# Minibinder swaps against a DUF1735 domain-containing protein

The target was a DUF1735 domain-containing protein from unclassified Flavobacteriaceae.

Target sequence: MKTNLLKNYSFLLFLGFVFNSCVNNLDFNQVDYSATPVYNSPIIFFDLNQNHFIDTATNTDILTLTEITNITVFENSFIRDNTERVAITIEVNNQFNRNFTFAMDFLDGNNNVLYSAINFTAPSNQLTVPVIAPIVIANNQNFLSTRKIRVTIQMSAGTTMLDPDIIQNVSFKSTGIYYIRT

Starting binder sequence: EIIKFDYNNISEKEYPDYVEVNIKFEFDGLPFIQILRFSKEEYDELLKGEDRSIKFEFGGIEYEAIFKSDN

Computed backbone of the complex, before any changes:
Amino acid sequence: MKTNLLKNYSFLLFLGFVFNSCVNNLDFNQVDYSATPVYNSPIIFFDLNQNHFIDTATNTDILTLTEITNITVFENSFIRDNTERVAITIEVNNQFNRNFTFAMDFLDGNNNVLYSAINFTAPSNQLTVPVIAPIVIANNQNFLSTRKIRVTIQMSAGTTMLDPDIIQNVSFKSTGIYYIRT
Amino acid sequence: EIIKFDYNNISEKEYPDYVEVNIKFEFDGLPFIQILRFSKEEYDELLKGEDRSIKFEFGGIEYEAIFKSDN
């Protein structure tokens, strides 16, 4: 297992490198180079504003939201059978005056949690890019049964409730990099 | 049979000790990226070669990516 060095550096530097050399059928000049095939796919993205966190019927803040999306990557047999590790990136741009805590869970079709990727805080008025350990498939075979992504969003309580007329936005963007075994 | 594609699927980035070459290709109807790392010397030799191409195998299929000519 050689994944610790490659985890976030591979994610943050998508054009980055693996020291594993994979040399197949070099025809043009006997050049020795490394080759790492990947499949990149979005995982989940959403934008929320202050009104998503206000219960207008009770005139109170909503402190917890959940975003769920279907993910089909492992329905493709080539990717499912040949992925050796998955690198996950997350970027949160928090333009609220509140802190948020995000938890990302990978679920099967019955909503059973297969893998809890990360739980982190995005402080107010900051861009947050958390460090996420790669998912090594050999150690997490159940991950291949993933069919849904659930992001749990918790907003910090304030001394006053949110004002619907004051614009505040939070964006969450996540991608997956699927490293293909050669 | 070799599937050939041109430099529009190739991007390069130079680092202090190597050149990273990213080649977009399609397999099984899905878009993949082959990430290659060359030493500077290997990359220079590639560009001086008459073929100016990289061949690789993926999923039992042979691909050839052709680099942009300077002229």

All structures and binding effects here are model predictions, and experiments might show something different.

## The paired strands and their neighbours

The first candidate, L36I/R37N, left predicted binding essentially as it was. Both swaps lay in strand 4 of the binder, which paired with a target strand. I36 rested against target Y33 and A35 as leucine had, but N37 only grazed target S34, with which R37 had formed a backbone hydrogen bond. The binder moved, and its F38, E42 and K55 lost interactions with target V31, D32 and Y33, respectively. Why these losses cost so little was unclear. The starting design remained the current lead.

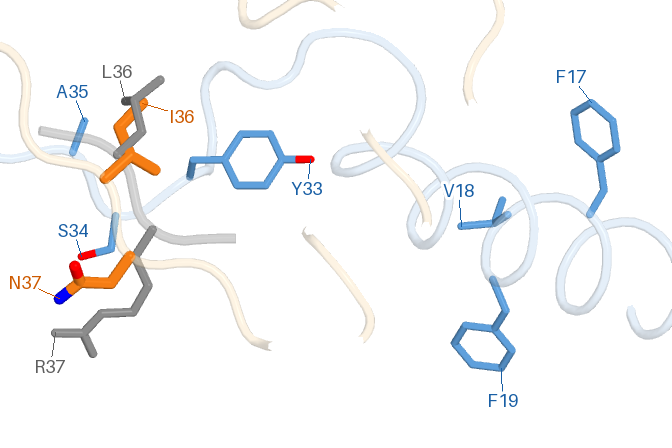
Binder swaps L36I/R37N near target Y33, S34 and A35, with old side chains in gray, new ones in orange and target residues in blue. Throughout, dashed lines are the polar contacts of just the one model drawn; the description keeps to bonds found in a majority of the models.

With R37K in place, the binder roughly matched the current lead in predicted binding. Lysine preserved both the positive charge and the backbone hydrogen bond to target S34. Because that bond used main-chain atoms, it presumably did not depend on arginine in particular. The swap was not retained.

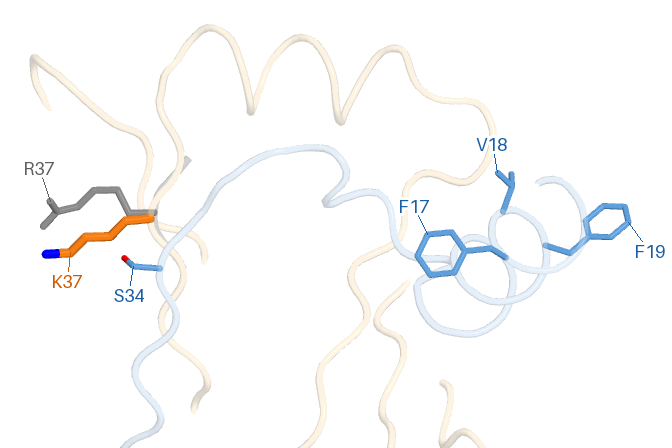
Binder swap R37K with target S34 and F17, V18 and F19.

The L36Q/F58W candidate was expected to bind far more weakly than the current lead. Binder L36 had lain against target Y33 and A35, while F58, in strand 5, had met a hydrophobic group formed by target P37, F78 and I180. The variant could not be placed reliably on the target, so its new contacts were unknown. A polar amide at position 36 or an oversized ring at 58 could each have been responsible, and both swaps were discarded.

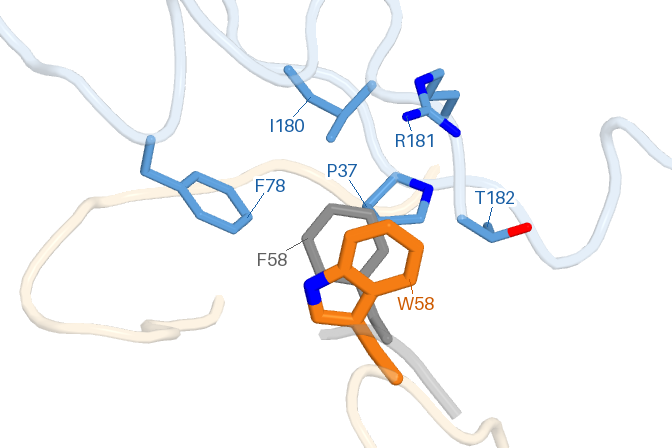
Binder swap F58W with target P37, F78 and I180.

I35K/F56I amounted to a large predicted setback and was also dropped. Binder I35 had formed a backbone hydrogen bond with target T36 and leaned on T36 and V38, whereas F56, in strand 5, had made no consistent contact with the target. No dependable binding arrangement emerged. Lysine may have been a poor substitute for a branched hydrocarbon at the strand junction, but the smaller side chain at 56 could also have disturbed the binder's own fold.

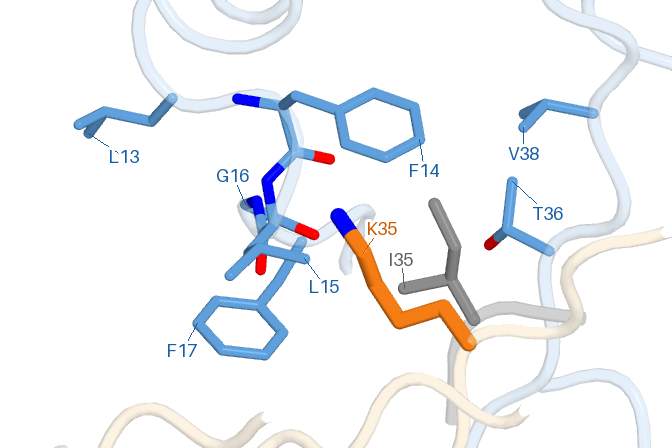
Binder swap I35K, overlaid on the earlier design's pose, with target T36 and V38.

Predicted affinity after I33L/I35M was sharply reduced, and the current lead was unchanged. The original isoleucines had held the binder's strand 4 to target V38 and T36 through backbone hydrogen bonds, and the variant's position on the target was uncertain. Both replacements were hydrophobic, so hydrophobicity alone seemed insufficient here. Isoleucine branches close to the backbone and favors an extended strand, a property neither replacement at position 35 had shared. That position was never changed alone, however, so this remained an inference.

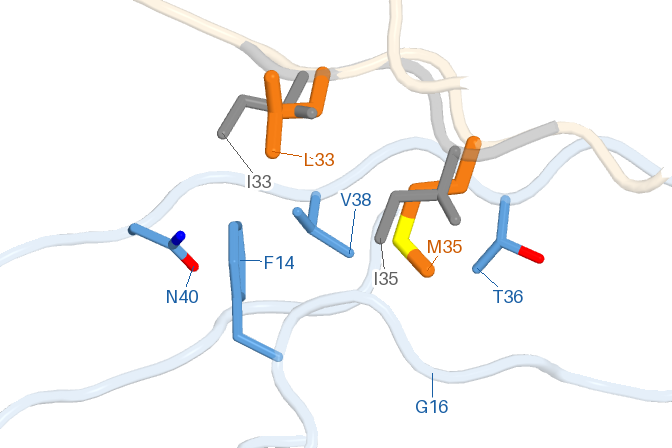
Binder swaps I33L/I35M, overlaid on the earlier design's pose, with target T36, V38 and N40.

## Side chains across the binder's sheet

F58M had little effect on predicted binding and was not carried forward. Methionine still reached target P37 and F78, although it no longer touched I180, and binder I35 lost its packing against target T36. A flexible, nonpolar side chain could apparently cover enough of this hydrophobic patch without an aromatic ring.

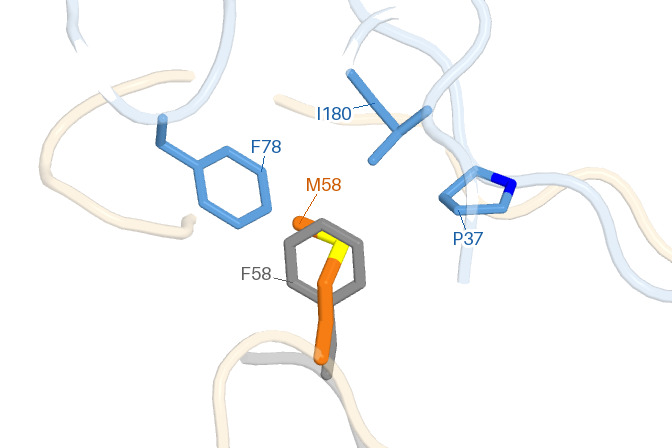
Binder swap F58M with target P37, F78 and I180.

With F38Y, the binder was predicted to underperform the current lead. F38, at the end of strand 4, had sat against target V31 and Y33, but tyrosine kept no lasting contact with the target. The binder was displaced, and the packing of its I35 against target T36 disappeared along with the hydrogen bond between its K55 and target Y33. The added hydroxyl probably fitted poorly in this largely nonpolar contact. Phenylalanine was kept.

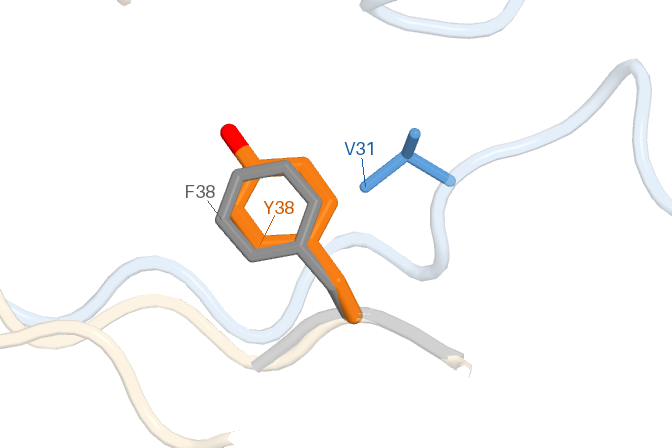
Binder swap F38Y near target V31, with the old binder overlaid on the new pose.

One would expect the E20P candidate to bind more weakly than the current lead, and it was set aside. Position 20, in the binder's strand 3, had no persistent target contact as either glutamate or proline. The binder nevertheless settled differently: its I33, Q34 and R37 gained interactions with target V38, A35 and T36, while F38 and E42 parted from target V31 and D32. Proline lacks a backbone amide hydrogen and often distorts strands, so it may have acted indirectly through the sheet.

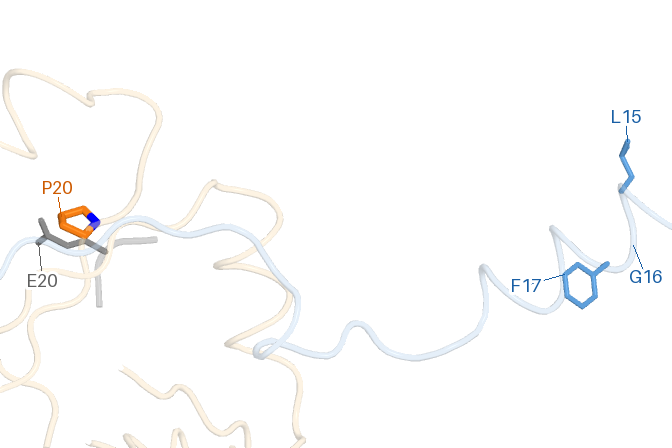
Binder swap E20P with target L15, G16 and F17.

Y18E/E20P was a roughly neutral change in the predictions. Binder Y18, also in strand 3, had not engaged the target consistently; E18 just brushed target S34, and P20 again made no regular contact. In the altered arrangement, binder I33, Q34 and R37 picked up contacts with target V38, A35 and S34, and L36 lost A35. Comparison with E20P alone suggested that Y18E offset the cost of proline, although its faint contact did not explain how. Neither swap was adopted.

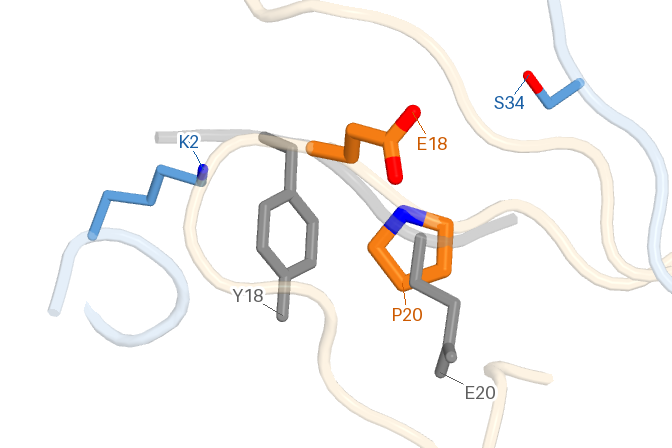
Binder swaps Y18E/E20P with target K2 and S34, the old binder overlaid on the new pose.

Computed affinity after I33A was about the same, so the current lead kept its isoleucine. Alanine maintained the backbone hydrogen bond to target V38. The binder repositioned, bringing its Q34 against target A35 and drawing I35 off target T36. The main chain therefore appeared to be the important part of position 33. This made I35M the more likely source of the earlier I33L/I35M result, although tolerance of alanine did not establish tolerance of leucine.

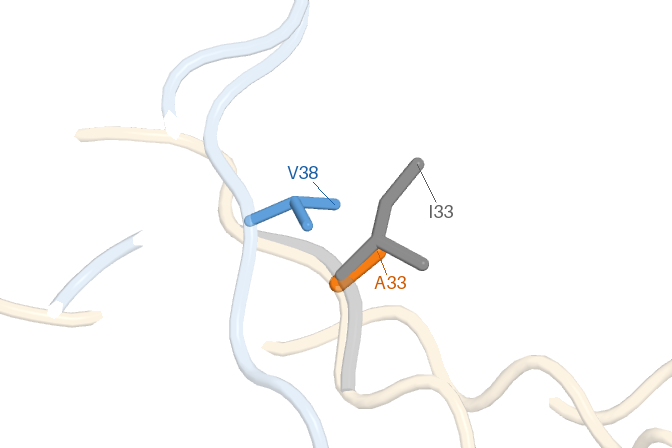
Binder swap I33A near target V38, with the old binder overlaid on the new pose.

## Contacts with the target's helix

Y18V/F27V greatly reduced predicted binding and was rejected. Binder F27, in strand 3, had rested on F78 in a target helix, while Y18 had lacked a regular target partner. The variant had no trustworthy placement. Valine is much shorter than phenylalanine and may have been unable to reach F78, although a contribution from Y18V could not be excluded.

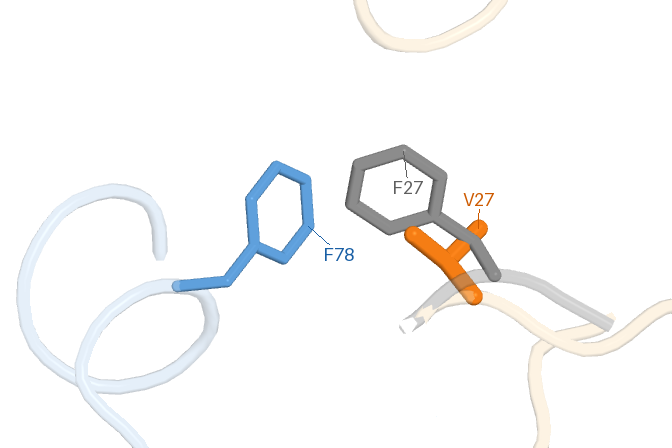
Binder swap F27V, overlaid on the earlier design's pose, with target F78.

With E20Y/L30H, the binder fell far short of the current lead in predicted binding, and neither swap was kept. Binder L30, at the start of strand 4, had nestled against target Y39 and the helical residue I79; E20 had no sustained contact. The modelled complex was too uncertain to show new interactions. A polar imidazole plausibly suited these hydrophobic partners less well than leucine, but position 20 had already shown that it could matter from outside the interface.

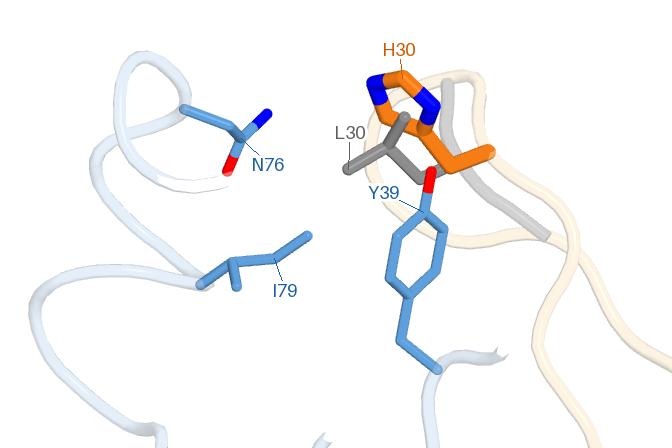
Binder swap L30H, overlaid on the earlier design's pose, with target Y39, N76 and I79.

## The target's loop, hydrophobic patch and strand

The E45D candidate was expected to bind about as tightly as the current lead and did not replace it. Neither acidic residue at this position in the binder's helix made consistent contact with the target. Nearby, binder E42 lost its contact with target V31. Shortening a side chain outside the interface while preserving its charge seemed to matter little.

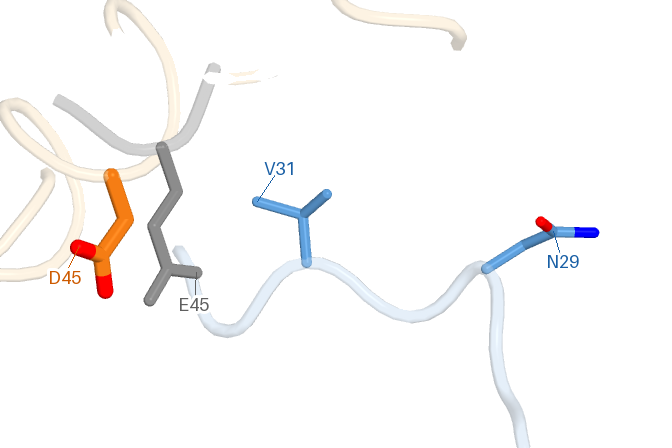
Binder swap E45D with target N29 and V31.

D51I gave a predicted improvement. The aspartate, in a binder loop, had not held any contact with the target, whereas isoleucine lay against V31 in a target loop. Elsewhere, binder I33 gained packing against target V38, and binder P31 lost contact with target Y39. Replacing a charged group with a hydrocarbon probably helped by covering the nonpolar side chain of V31, which binder F38 had also engaged. This candidate became the current lead, and subsequent swaps were made on it.

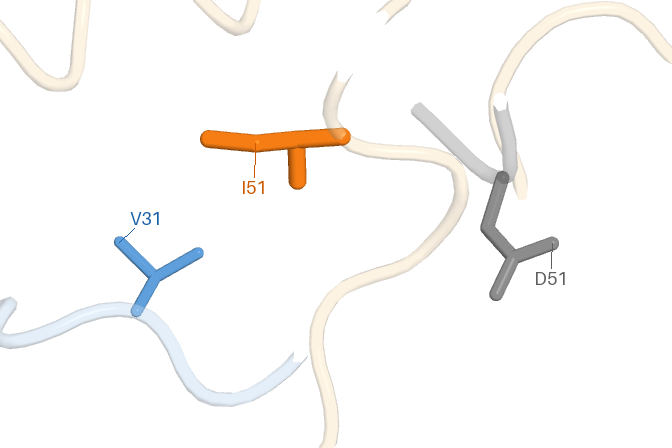
Binder swap D51I near target V31, with the old binder overlaid on the new pose.

Predicted affinity after L36N/F58Y dropped steeply, and the pair was discarded. The contacts of binder L36 with target Y33 and A35, and of F58 with target P37, F78 and I180, gave way to an unreliable complex. As with L36Q/F58W, an amide at 36 accompanied a larger ring bearing a polar group at 58. Since isoleucine and methionine had been tolerated at these respective positions, both sites may prefer nonpolar side chains of moderate size. Neither pair revealed which swap did the damage.

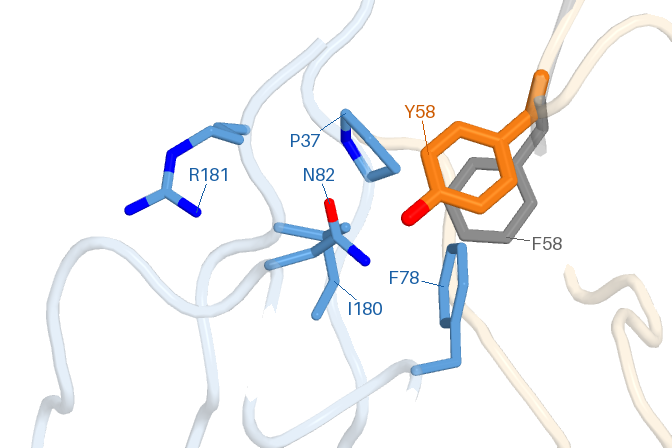
Binder swap F58Y, overlaid on the earlier design's pose, with target P37, F78 and I180.

F27I weakened predicted binding severely and was not retained. Phenylalanine had contacted target F78, but with isoleucine the binder found no convincing position on the target. This single swap isolated the sensitivity of position 27 and was consistent with Y18V/F27V. The reach and flat face of the aromatic ring probably mattered, either for meeting F78 or for supporting the binder's own structure.

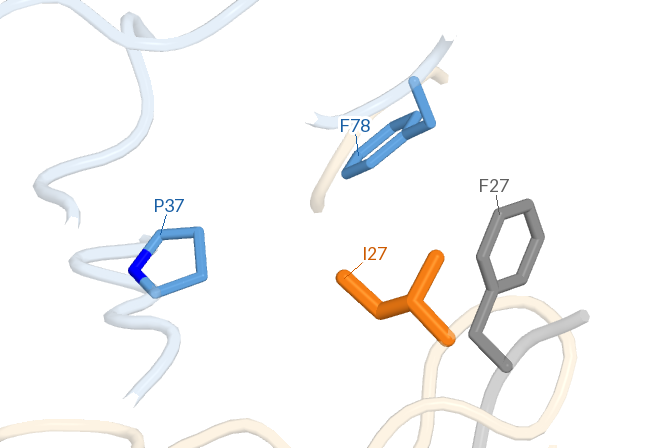
Binder swap F27I with target P37 and F78.

With Q34M/E42S, the binder was predicted to outperform the current lead, and both swaps were adopted. In strand 4, Q34 had touched target A35 and P37; methionine kept these and added T36. In the binder's helix, E42 had contacted target V31 and D32 and hydrogen-bonded to the D32 backbone, but had also placed its negative charge near that aspartate. Serine gave up V31 while preserving the D32 contact and hydrogen bond without the charge. Binder R37 also gained a hydrogen bond to target T36, and binder S39 formed a backbone hydrogen bond with target D32, extending the pairing. Better nonpolar coverage and relief of repulsion were both plausible causes, and their contributions were not separated.

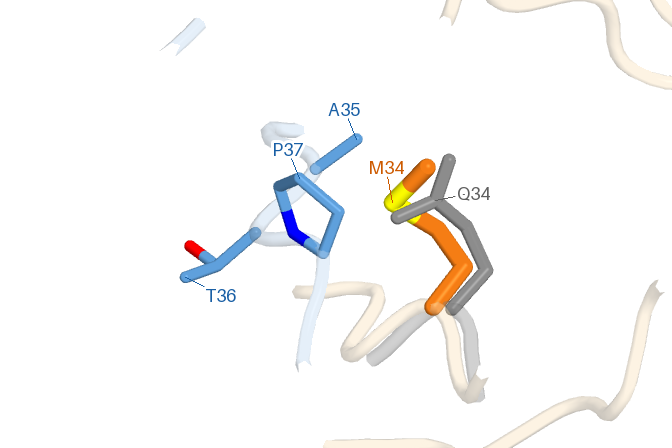
Binder swap Q34M with target A35, T36 and P37.

## The interface as a whole

The best design carried Q34M/E42S/D51I. It was predicted to bind far better than the starting design, and its interface was modelled with confidence.

Final binder sequence: EIIKFDYNNISEKEYPDYVEVNIKFEFDGLPFIMILRFSKESYDELLKGEIRSIKFEFGGIEYEAIFKSDN

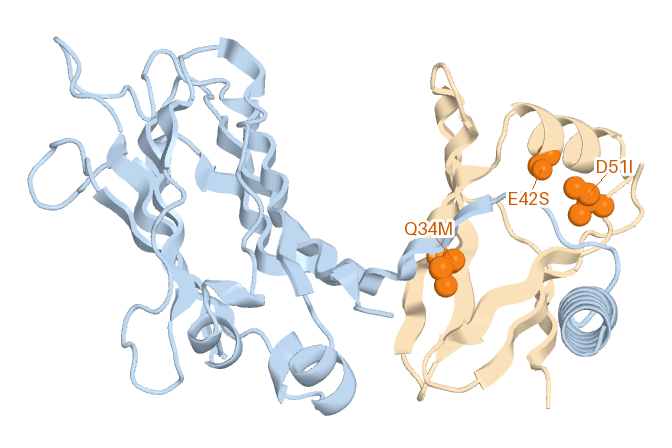
The whole final complex, with the target in pale blue, the binder in pale orange and the side chains that differ from the start as orange spheres.

The predictions favored a binder that paired its strand with the target's, through backbone hydrogen bonds from binder positions 33, 35, 37 and 39 to target V38, T36, S34 and D32. Position 33 tolerated alanine and position 37 lysine, whereas position 35 appeared best left as isoleucine. Proline at binder position 20 was unfavorable on its own, despite lying outside the interface.

Around this pairing, the predictions favored well-fitted nonpolar side chains. Binder F27, F32 and F58 covered the patch around target F78, and L30 met target Y39. Phenylalanine was preferred over shorter branched residues at 27, while methionine could serve at 58. Leucine or isoleucine suited position 36 against target Y33 and A35, and methionine at 34 lay along target A35 to P37. Pairs of swaps that put polar or charged groups at binder positions 30, 35 or 36, or larger rings at 58, were strongly disfavored, although individual blame remained uncertain.

At the target's loop, the predictions favored covering V31 with phenylalanine rather than tyrosine at binder position 38 and with isoleucine at 51. They were also consistent with placing a small, neutral hydrogen-bonding residue at binder position 42 and keeping negative charge away from target D32.